Substitutions in an antibody Fv modelled against a single-stranded DNA-binding protein

The target was a single-stranded DNA-binding protein from Actinomycetes, or possibly one domain of it.

Target sequence: MSGETTTTVVGNLTDDPELHHTPVGPVVSFTVATAARVLDRASGEWKDGDPLFLRCSLWHTPAEHAAASLHRGARVIVTGRLRQRSFETPGGEKRTVIELAADEVGASLRFAPTRVRLPLRDASDGVTPASA

Starting Fv, with the heavy and light chains each numbered sequentially: VH: EVQLQESGPSLVKPSQTLSLTCSVTGDSVTSKTWSWIRKFPGNKLEYMGYIDYDGNTDYHPSLKSRISITRDTSKNQYYLQLNSVTTEDTATYYCASGTGKVWGAGTTVTVSS VL: DIVLTQSPATLSVTPGDSVSLSCRASQSISYLLHWYQQKSHESPRLLIKYAEVLLSGIPSRFSGSGSGTDFTLSINSVETEDFGMYFCQQVSTSVKTFGGGTKLEIK

All structures and binding outcomes here are computational predictions, and none comes from an experiment.

Under light Y31G, in CDR-L1, predicted affinity for the target went down. Glycine removed an aromatic side chain and would be expected to loosen the loop. Neither the starting design nor this variant could be placed on the target with confidence, so no particular contact could be blamed. The starting design remained the parent.

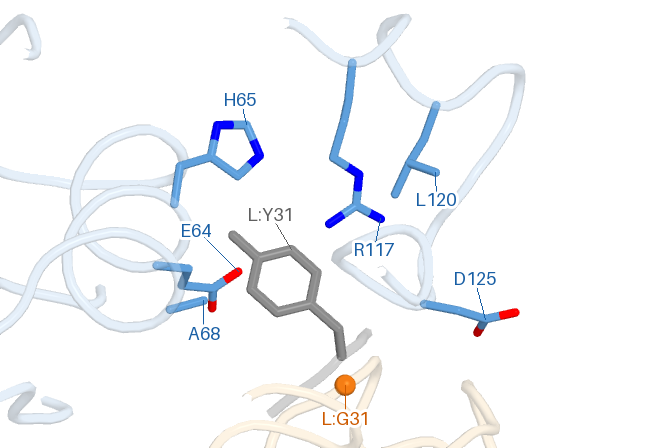
Light Y31G near target E64, H65 and A68, with the old side chain in gray, the new one in orange and target residues in blue. These views use one predicted model apiece and draw its polar contacts as dashes; only those that persist from model to model count as bonds in the text.

Carrying light Y31P, the binder formed a weaker predicted interaction than the parent did. Proline restricts the backbone where glycine frees it, yet both fared worse. The loss of the tyrosine side chain, which they shared, may have mattered, although again there was no reliable pose to check this against.

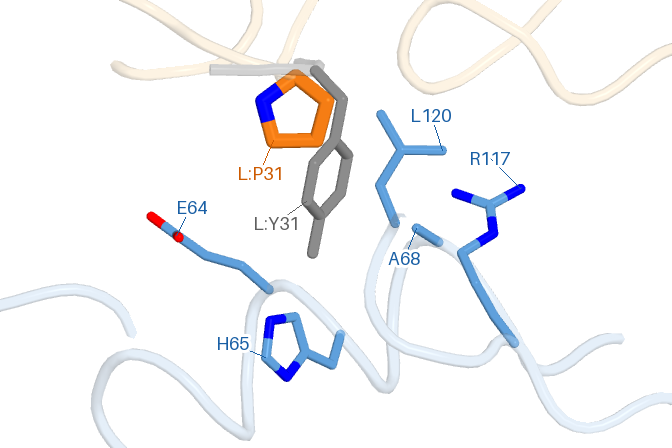
Light Y31P with target E64, H65, A68, R117 and L120.

For light Y31F/Y50R, the computed verdict was a loss. The first substitution removed only a hydroxyl, while the second replaced an aromatic ring in CDR-L2 with a flexible, positively charged side chain. The binding mode stayed uncertain, and the two effects could not be separated.

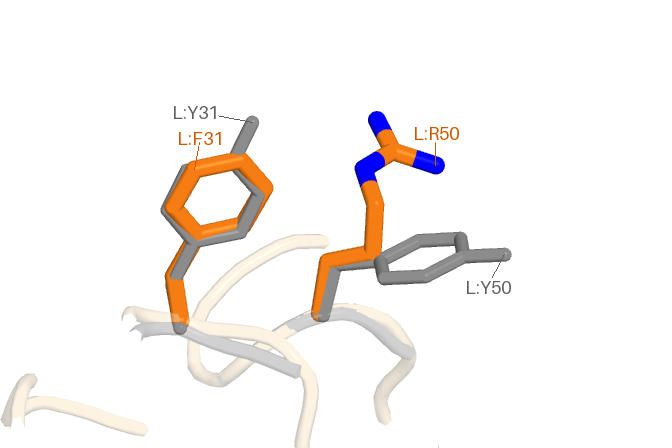
Light Y31F/Y50R with the old binder laid onto the new pose, and no target residue close enough to draw.

With heavy T33E, predicted binding went down. A small hydroxyl-bearing residue in CDR-H1 became longer and negatively charged. Either property could have been unfavorable, but no dependable pose emerged to tell which.

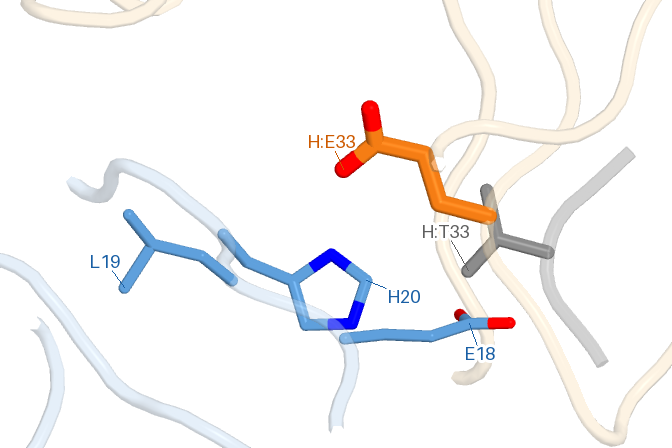
Heavy T33E with target E18, L19 and H20.

Under light S92L, modelled affinity fell. Leucine brought hydrophobic bulk to a small polar position in CDR-L3. Such bulk generally helps only when it has a complementary surface to rest on, and this variant found no settled position on the target.

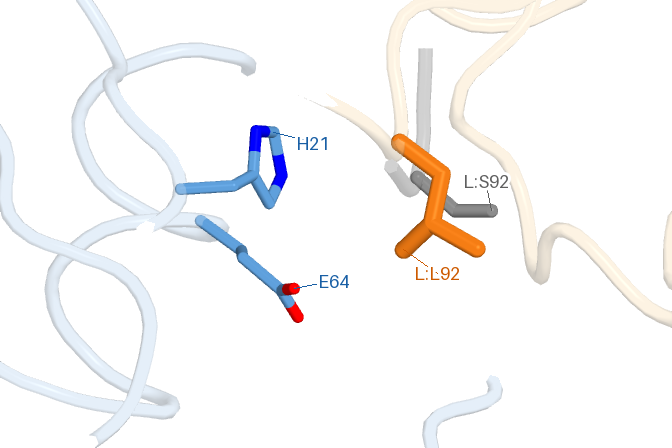
Light S92L with target H21 and E64.

Carrying heavy Y53M/light Y50S, the binder was predicted to interact more weakly than the parent. Two tyrosines, common contact residues in antibodies, were lost at once, from CDR-H2 and CDR-L2. The pose was still unresolved, and neither substitution could be singled out.

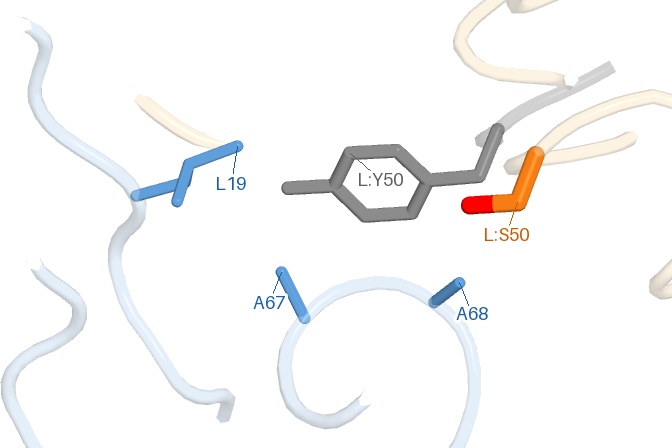
Light Y50S with target L19, A67 and A68.

For heavy K32R, the prediction came out as a loss. This CDR-H1 substitution kept the positive charge but moved it onto a broader, flat guanidinium group. Without a trustworthy pose, the cost of so conservative a change went unexplained.

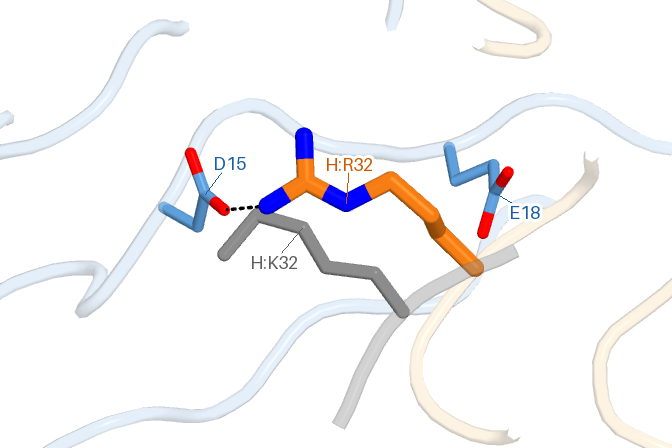
Heavy K32R with target D15 and E18.

With light Y31F/L32F, computed binding dropped. The pair put two phenylalanines side by side in CDR-L1, making the loop more hydrophobic, but it gave no credible binding mode and so no contacts to interpret.

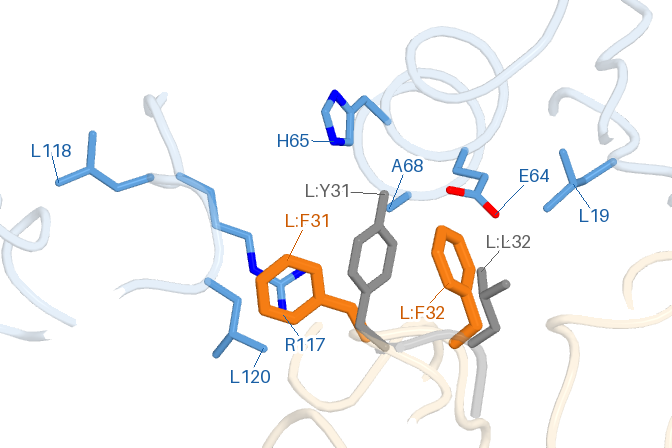
Light Y31F/L32F with target residues including L19, E64, H65 and A68.

Under light L32Y/K49R, predicted affinity declined. One substitution enlarged a CDR-L1 side chain, and the other exchanged basic residues in the framework just before CDR-L2. The placement on the target remained uncertain, and the starting design was still the parent.

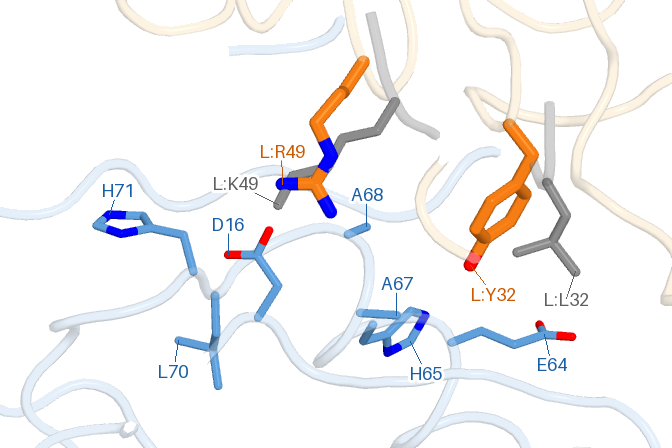
Light L32Y/K49R with target residues including D16, E64, A67 and A68.

Carrying light V91R, the binder formed a far stronger predicted interaction than the parent, and a confident pose appeared. In it, light R91 in CDR-L3 made a hydrogen bond through its backbone to H21, on a strand of the target. Valine has the same backbone groups, and the arginine formed no salt bridge with the target, so this contact alone did not explain the size of the gain. The new side chain may have acted indirectly, perhaps by shaping the loop or its fit against the heavy chain. This variant became the parent.

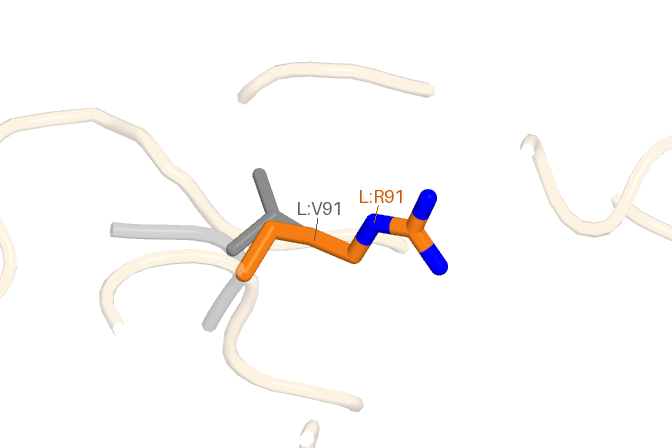
Light V91R, with no target residue close enough to draw.

For heavy T33M, the computed verdict was a large loss. In the parent, heavy T33 made a backbone hydrogen bond to target E18, hydrogen bonded through its side chain to E18 and H20, and lay against H20. With methionine, the pose was no longer reliable. Glutamate had also fared worse here, in the starting design, which suggested that the site favored a short side chain with a hydroxyl close to the backbone. The parent kept its threonine.

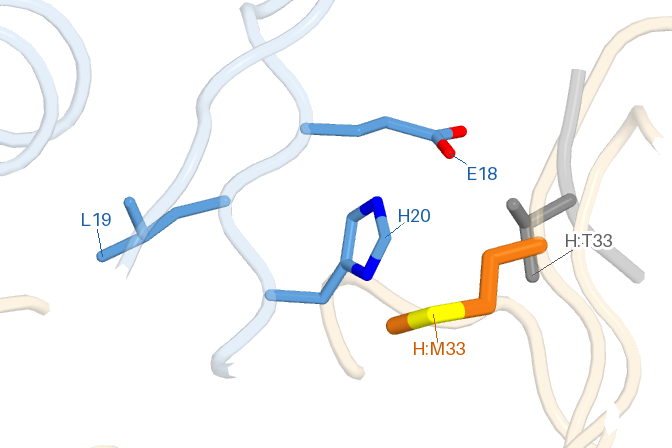
Heavy T33M with target E18, L19 and H20.

With heavy G98F, predicted binding went up. The glycine in CDR-H3 had made no consistent contact, whereas the phenylalanine lay across target E18, L19 and H20. The ring probably supplied close packing along a strand that neighboring loops already held by hydrogen bonds.

The pose also shifted. Heavy Y53 gained a hydrogen bond to target S29, and light K96 gained one to target H21. Heavy Y53 lost its backbone hydrogen bond to target R95, heavy D54 left target F87, and heavy R71 was no longer close to the like charge of target R95. The gain may therefore have reflected the new seating as well as the ring itself. Heavy G98F joined light V91R in the parent.

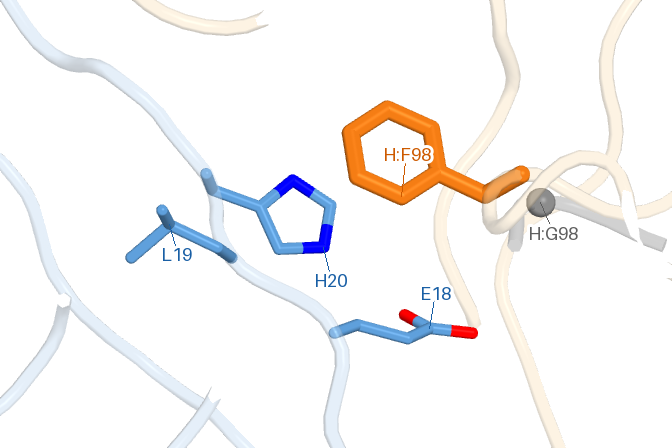
Heavy G98F with target E18, L19 and H20.

Under heavy Y53P/light S94I, predicted affinity held about steady. Heavy Y53 had hydrogen bonded to target S29 and rested against S29 and R55, while light S94 had only grazed target H21. Neither replacement kept a consistent contact. Elsewhere, heavy Y50 began to pack against target H20, and heavy K101 was no longer near the like charge of target R72. The hydrogen bonds from heavy T33 to target H20 and from light K96 to target H21 were lost. These changes may have offset one another, but the result suggested that the contacts of heavy Y53 were dispensable in this setting. The parent was unchanged.

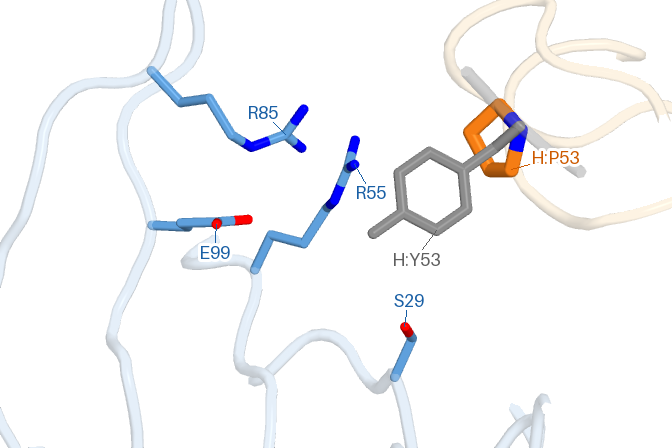
Heavy Y53P with target S29, R55, R85 and E99.

Carrying light Y50R, the binder was predicted to interact far more weakly than the parent. The tyrosine had packed against A67 and A68 in a target helix, and with arginine the complex lost its well-defined pose. Alanines present a small nonpolar surface that suits a flat ring and offers nothing to balance a charge. Loss of that packing was a plausible cause. The earlier variants with arginine or serine here had also fared worse, although each carried a second substitution. The tyrosine stayed.

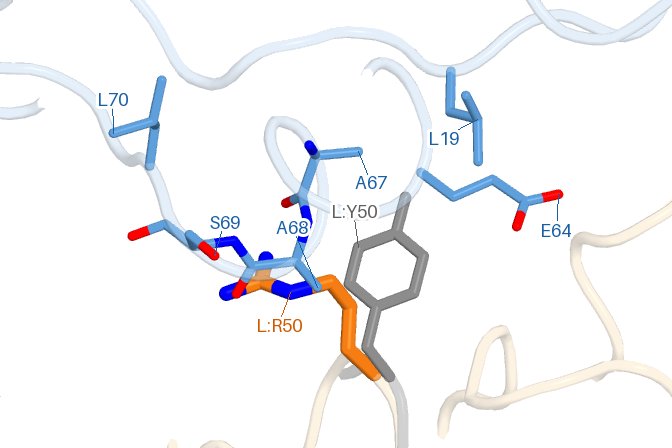
Light Y50R laid onto the parent's pose, with target residues including L19, E64, A67 and A68.

For heavy D54Q/light S28V, the prediction was a large loss, and the variant could not be confidently placed. Heavy D54 in CDR-H2 had formed a salt bridge with target R85, while also lying near the like charge of target E99. Light S28 in CDR-L1 had made no lasting contact. Neutral glutamine cannot form a salt bridge, which made it the likelier cause, but an effect of the valine on its loop could not be excluded. Neither was carried forward.

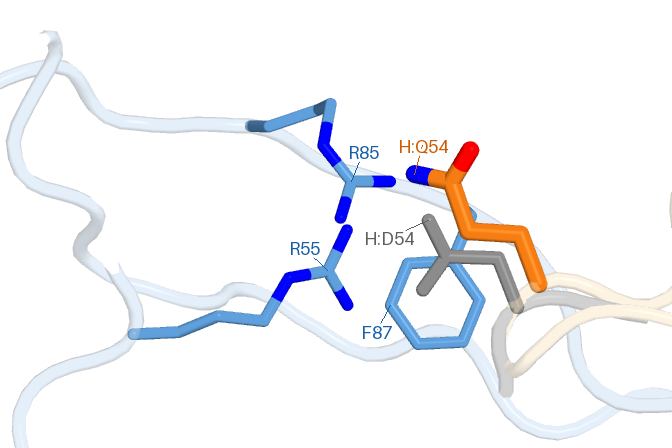
Heavy D54Q laid onto the parent's pose, with target R55, R85 and F87.

With light Y31F/K96Y, predicted binding rose. Light Y31 had hydrogen bonded to the backbone of target E64 and packed against E64, A68 and L120. The phenylalanine gave up that bond and the L120 contact, and lay along the helix at E64, H65 and A68. In CDR-L3, light Y96 packed against target H21 in place of the lysine's hydrogen bond. Meanwhile heavy Y50 gained packing and a hydrogen bond with target H20, as heavy T33 lost its own hydrogen bond to that residue.

Aromatic packing around the two histidines may have outweighed the lost polar contacts. Neither substitution was tried alone, however, and light Y31F had appeared in two unfavorable pairs on the starting design, so the credit belonged to the combination. Both were kept.

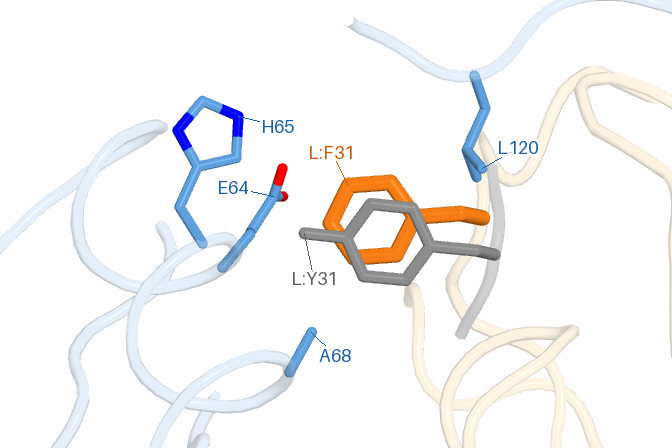
Light Y31F with target E64, H65, A68 and L120.

The best design overall carried heavy G98F and light Y31F/V91R/K96Y. It had a confidently modelled interface and was predicted to bind far better than the starting design.

Final Fv: VH: EVQLQESGPSLVKPSQTLSLTCSVTGDSVTSKTWSWIRKFPGNKLEYMGYIDYDGNTDYHPSLKSRISITRDTSKNQYYLQLNSVTTEDTATYYCASFTGKVWGAGTTVTVSS VL: DIVLTQSPATLSVTPGDSVSLSCRASQSISFLLHWYQQKSHESPRLLIKYAEVLLSGIPSRFSGSGSGTDFTLSINSVETEDFGMYFCQQRSTSVYTFGGGTKLEIK

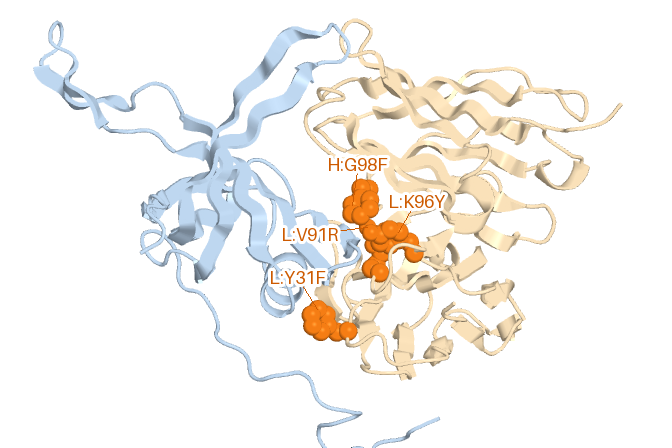
The whole final complex, with the target in pale blue, the binder in pale orange and the side chains that differ from the start as orange spheres.

The predictions favored a binder centered on the target strand from E18 to H21. A short hydroxyl-bearing residue at heavy 33 held E18, aromatic rings at heavy 98, heavy 50 and light 96 covered the strand and its histidines, and the backbones of light R91 and S92 hydrogen bonded to H21. Arginine at light 91 gave the decisive predicted gain, although its side chain's role remained unclear. On the target helix from E64 to A68, the models favored aromatic rings at light 31 and light 50, with light L32 resting against E64.

Salt bridges completed the modelled interface: heavy D54 with target R85, heavy K32 with target D15, heavy K101 with target D16, and light E52 with target R117. The last two were never probed by substitution, and heavy Y53 appeared replaceable. The predictions argued against longer side chains at heavy 33, arginine at light 50 and, less firmly, removing the charge at heavy 54. Glycine or proline at light 31, leucine at light 92 and arginine at heavy 32 were also disfavored, though only in a design that had no settled pose.